A binder for this site on a bacterial FeoA family protein faces a mixed chemical problem: an exposed strand edge offers backbone hydrogen bonds, the helix beside it presents hydrophobic side chains, and charged residues lie around both.

The target sequence is: MKKLNELQAGNVGKVQSIGGDVHFQSRITSIGLTPGSIVEIVQNKRKRPLLIYSRDSLIAINRKDAELIEMKGN

The starting design, an 89-residue minibinder, is: MKTYSSFMRLRNPKKLSEAVELVEEILSENLGVRPIEVKKLSDDKARAILIFKGNKIEMIIDYDHNILLVKITGKGGEEVFLTIVAGLR

Predicted starting complex, target first:
Amino acid sequence: MKKLNELQAGNVGKVQSIGGDVHFQSRITSIGLTPGSIVEIVQNKRKRPLLIYSRDSLIAINRKDAELIEMKGN
Amino acid sequence: MKTYSSFMRLRNPKKLSEAVELVEEILSENLGVRPIEVKKLSDDKARAILIFKGNKIEMIIDYDHNILLVKITGKGGEEVFLTIVAGLR
Repeated sequence: MKKLNELQAGNVGKVQSIGGDVHFQSRITSIGLTPGSIVEIVQNKRKRPLLIYSRDSLIAINRKDAELIEMKGN
Repeated sequence: MKTYSSFMRLRNPKKLSEAVELVEEILSENLGVRPIEVKKLSDDKARAILIFKGNKIEMIIDYDHNILLVKITGKGGEEVFLTIVAGLR
């Protein structure tokens, strides 16, 4: 099982679960990331925020926060 | 694709007004623009309007518990968005 920040640019995956505390879960959900969301990794480079595409939004997330988002396996 | 959203954890701003000032500084220093309107919508949320390269861009800035959410819409908004994200790092 991989975390969101472990996927490479160009990969597409589905969110399995959102970890962290209740506040994090609420805020991440408010930008459109929920279990079942389909995500494409646009950019994943060290020392930069993770850039992802989901639905109609380009989203930037701190790499450490992305560790709280679990992705479904194949 | 018409929207751009950030989810950025910050250590320093204590409240919404300081987070708005940070975003304004980043835009001024890197793009030479400032909002033509900034309106507080609630204790944690503000709306800013700016003109960039002739286009109207709307920003919703929401700051709570050290998490800054910036939602940007409008033509040319990608450049504004990426500039803010780079400056928040």

All structures and binding changes described here are a computational model's predictions, not experimental observations. At the start, the binder's first strand pairs with the target backbone at Leu58, Ala60 and Asn62. Its fourth and fifth strands meet the target helix carrying Arg27, and its second helix lies over target Pro49, Leu58 and Ala60. Each mutant is made from, and compared with, the best design so far, called the incumbent.

H65N, in a binder loop, has essentially no predicted effect. His65 rests against target His23, whereas the smaller asparagine only grazes it. That packing therefore seems to count for little, at least when the replacement is polar. The incumbent keeps His65.

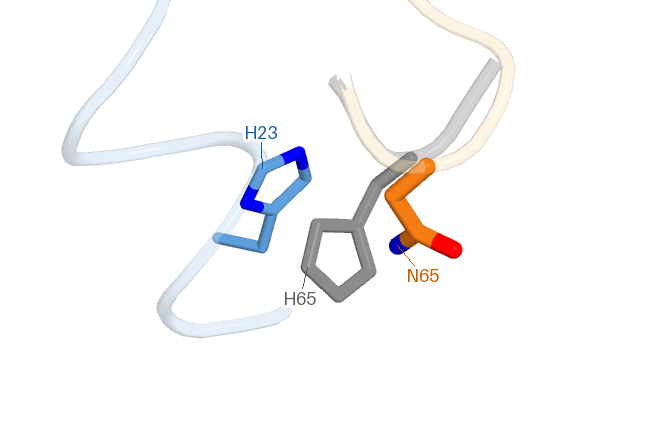
H65N beside target His23, with the old side chain in gray, the new one in orange and the target in blue. In every panel, a dashed line is a polar contact in that particular model; a bond that most other predictions lack is treated as absent in the text.

D64K, on the fourth strand, makes the design more likely to bind, by the model. Asp64 hardly reaches target His23 and Arg27, while lysine lies against Arg27. Bringing positive charges together should cost something, so the packing of the long lysine chain may outweigh the repulsion. This mutant becomes the incumbent.

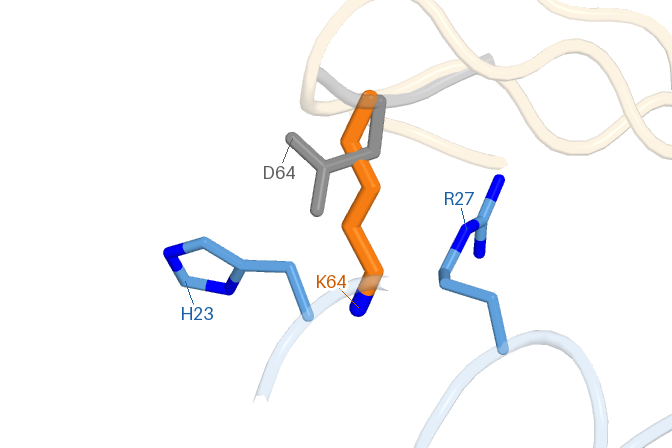
D64K with target His23 and Arg27.

Together, R9M, D62T, H65F and I67L are expected to hurt greatly, and none is kept. The model cannot place this mutant reliably, so only the old contacts offer clues. Binder Arg9 and Asp62 form salt bridges with target Asp65 and Arg27 respectively, His65 now hydrogen-bonds to target His23, and Ile67 touches Arg27. Removing several polar partners at once may be the trouble, but no single substitution can be blamed.

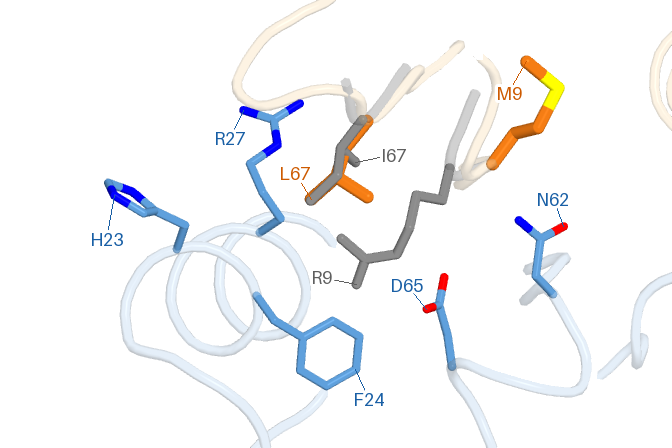
R9M and I67L with target His23, Phe24, Arg27, Asn62 and Asp65.

For R9S, on the first strand, the predicted effect is positive. Serine gives up the salt bridge to target Asp65 but keeps the backbone hydrogen bond to Asn62, and it bonds to Asp65 through both backbone and side chain. A short polar residue may fit this end of the strand pairing better than a long, flexible one. Ser9 is carried forward.

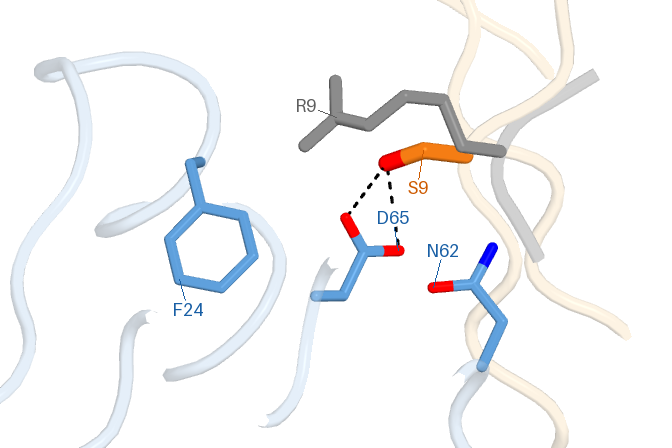
R9S with target Phe24, Asn62 and Asp65.

The H65L mutant is less likely to bind, by the model, and is set aside. Leucine still touches target His23 but cannot make the histidine's hydrogen bond. Since asparagine is tolerated in the starting design, this loop position seems to prefer a polar side chain, though not necessarily histidine.

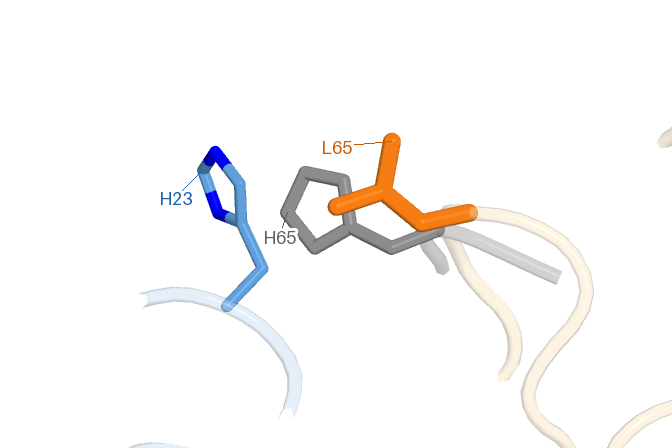
H65L with target His23.

L69A, on the fifth strand, has a strongly negative predicted effect. Leu69 sits against Arg27 and Ile31 on the target helix; alanine loses Ile31 and scarcely reaches Arg27. Trimming the side chain to a methyl group probably leaves a gap in the hydrophobic packing. Leu69 stays.

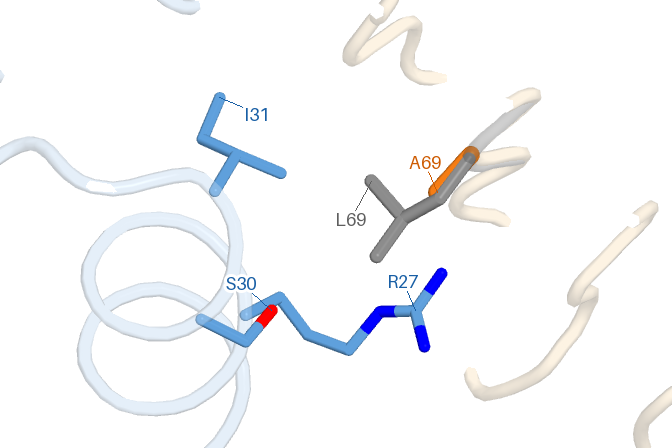
L69A with target Arg27, Ser30 and Ile31.

A mutant combining F7R, M8H, S9M and L69D is far less likely to bind, by the model, and is dropped. No dependable bound structure emerges. In the incumbent, Phe7 nestles among target Phe24, Ile28, Ile31 and Ile61, with Leu69 also covering Ile31, so charges at these binder positions would plausibly be costly to bury. Met8's packing on target Pro49 and Ser9's side-chain bond to Asp65 are at stake too, and the effects cannot be separated.

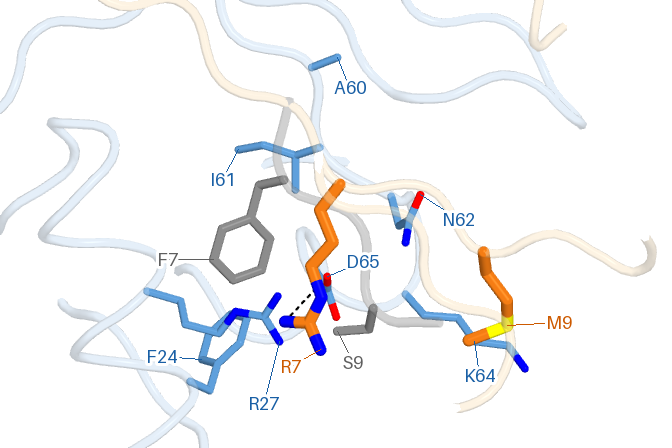
F7R and S9M with target residues including Phe24, Arg27, Ile61, Asn62 and Asp65.

S5I, on the first strand, is expected to help greatly. Ser5 contributes only backbone hydrogen bonds to target Leu58 and Ala60. Isoleucine keeps these and adds packing against target Ile31 and Ile59, while binder Phe81 gains contact with target Leu51. A beta-branched hydrophobic residue suits a strand, and here it appears to fill space between the target's helix and strand. Ile5 joins the incumbent.

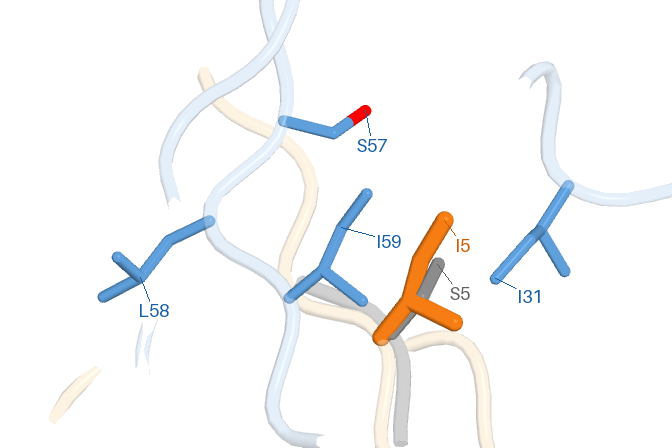
S5I with target Ile31, Ser57, Leu58 and Ile59.

The predicted effect of Y4F, M8Q, Y63D and I67L together is strongly negative. Contacts at binder positions 4, 63 and 67 hardly change. Met8, however, packs against target Pro49, Ala60 and Asn62, and glutamine makes only glancing contacts there. Binder Phe7 also loses its backbone bond to Asn62 and its contact with Asp65, and binder Lys64 leaves target Arg27. A loosened strand pairing is a reasonable reading, though M8Q is not tested alone. The incumbent stands.

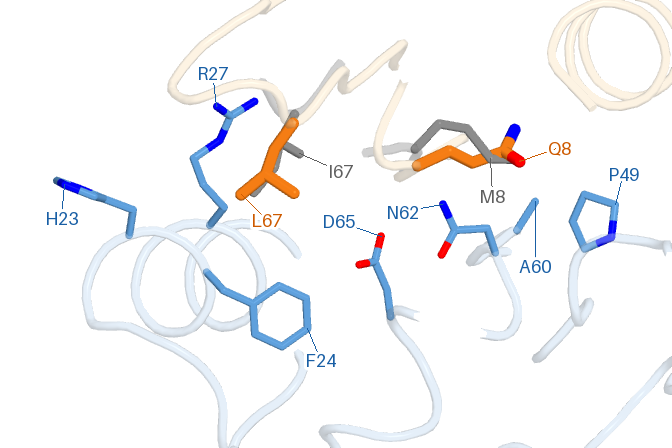
I67L and M8Q with target residues including Phe24, Arg27, Pro49, Ala60 and Asn62.

F7I is expected to hurt, so Phe7 remains on the first strand. Isoleucine still reaches target Arg27, Ile28, Ile31 and Ile61, but loses Phe24, Asp65 and the backbone bond to Asn62. Hydrophobicity alone seems insufficient: the aromatic ring probably spans this pocket in a way the shorter side chain cannot.

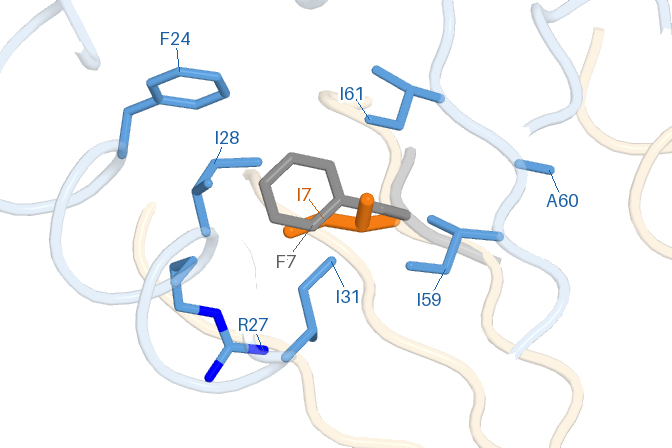
F7I with target residues including Phe24, Arg27, Ile28, Ile31 and Ile61.

With Y63E, H65R, E78R and F81Y, the design is much less likely to bind, by the model, and the incumbent is unchanged. The mutant's placement is too uncertain to read. Binder Tyr63 and Glu78 are marginal to the existing interface, whereas His65 bonds to target His23 and Phe81 covers target Leu51, Leu58 and Ala60. A hydroxyl on that nonpolar patch could be unfavorable, as could arginine in the loop, but the cause is unresolved.

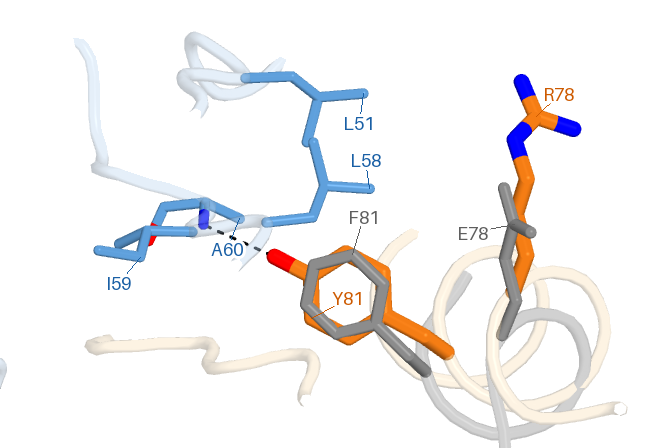
F81Y and E78R with target Leu51, Leu58, Ile59 and Ala60.

M1H, at the binder's amino terminus, is expected neither to help nor to hurt. Met1 has no persistent target contact in the incumbent, and histidine merely brushes target Asp56, so there seems little to gain or lose. Met1 is retained.

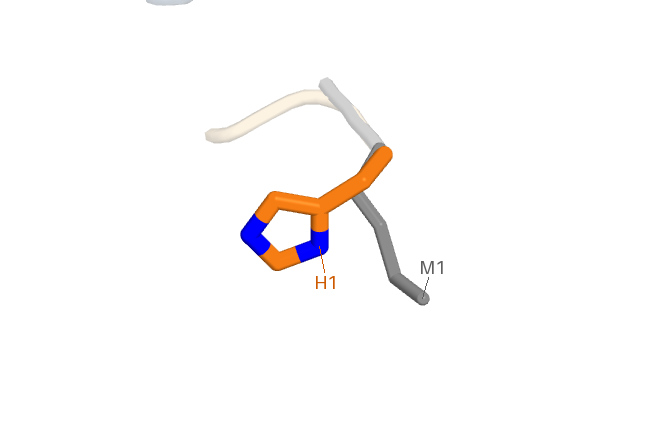
M1H, with no target residue near enough to be drawn.

The combination K2W, Y4M, H65L and V85R is expected to hurt badly and is not adopted. The model finds no convincing complex. In the incumbent, Lys2 only skims target Asp56, Tyr4 leans on Leu58, and Val85 fits against Pro49 and Ala60, where a long, charged arginine may be hard to accommodate. H65L is unfavorable alone in an earlier incumbent, but each substitution's share here is unknown.

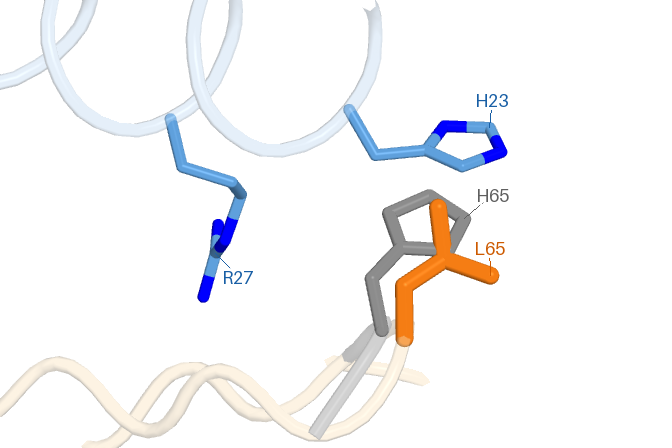
H65L with target His23 and Arg27, the mutant overlaid on the earlier design's pose.

K64R leaves the design about as likely to bind, by the model. Arginine, like lysine, lies against target Arg27 and puts a positive charge near it. The two long side chains appear to strike the same compromise, and the binder keeps Lys64.

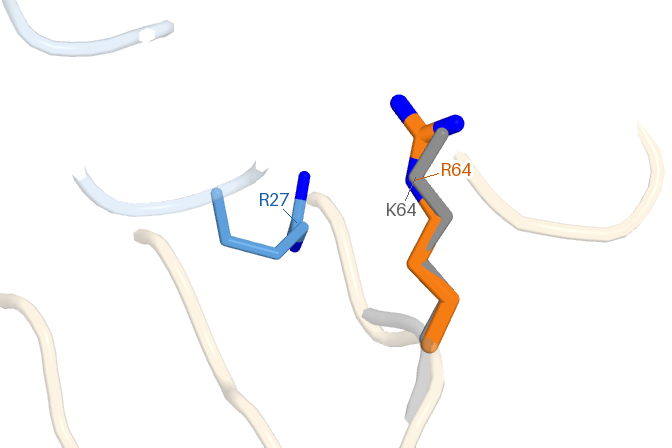
K64R with target Arg27.

For M8L the predicted effect is negative, and Met8 stays. Leucine holds on to target Pro49 and Asn62 but trades Ala60 for Ile61. Its neighbors also shift: Phe7 loses its backbone bond to target Asn62 and its contact with Asp65, and Ser9 loses its backbone bond to Asp65. This echoes the mutant containing M8Q and suggests that methionine, both nonpolar and unbranched, lets this stretch of strand seat properly.

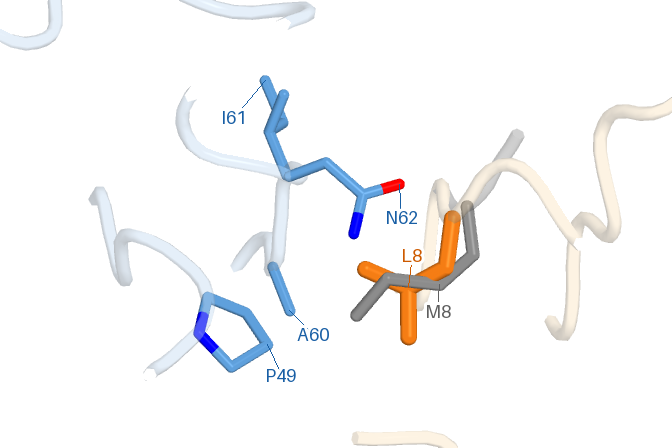
M8L with target Pro49, Ala60, Ile61 and Asn62.

K2I, L69I, A86D and R89N together are expected to help, and all are carried forward. Ile2 makes only faint contacts, and Ile69 preserves leucine's packing against target Arg27 and Ile31. On the second helix, Asp86 forms a salt bridge with target Arg48 where alanine has no lasting contact. Asn89 keeps the contact with target Pro49 and adds a hydrogen bond to the backbone of Lys47, while binder Ile5 gains target Ser57. A better charge match to this basic target loop may explain the gain, although no substitution is isolated.

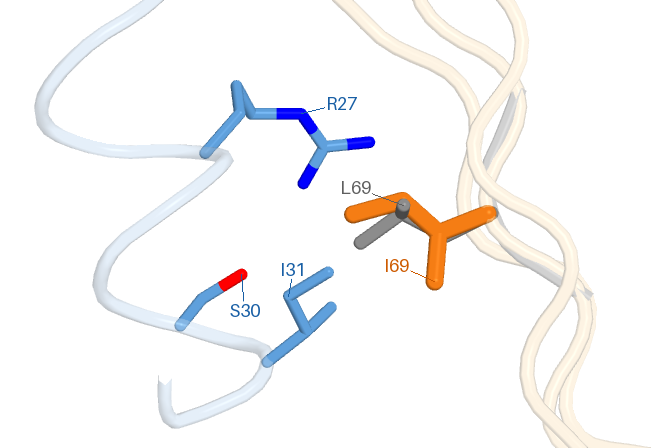
L69I with target Arg27, Ser30 and Ile31.

The best design overall carries K2I, S5I, R9S, D64K, L69I, A86D and R89N. By the model, it is far more likely to bind than the start, and its interface is predicted with confidence.

Its sequence is: MITYISFMSLRNPKKLSEAVELVEEILSENLGVRPIEVKKLSDDKARAILIFKGNKIEMIIDYKHNILIVKITGKGGEEVFLTIVDGLN

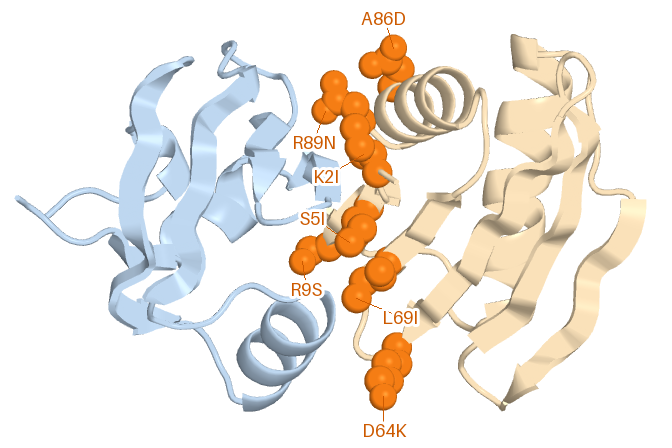
The whole final complex, with the target in pale blue, the binder in pale orange and side chains that differ from the start as orange spheres.

For this target, the predictions favor a binder strand that pairs with the edge from Asp56 to Asn62 and carries well-fitted side chains: isoleucine at binder position 5, an aromatic ring at 7, methionine at 8 and a small hydrogen-bonding residue at 9. Against the target helix, they favor leucine or isoleucine at 69, a long side chain at 64 and a polar one at 65. Less directly tested are binder Asp62 opposite target Arg27, nonpolar residues at 81 and 85 over the target strand, and acidic or neutral polar residues at 86 and 89 beside target Lys47 and Arg48. The changes to avoid, by the model, are shrinking position 69 to alanine, putting branched aliphatic residues at 7, 8 or 65, and probably introducing charge into the hydrophobic center of the interface.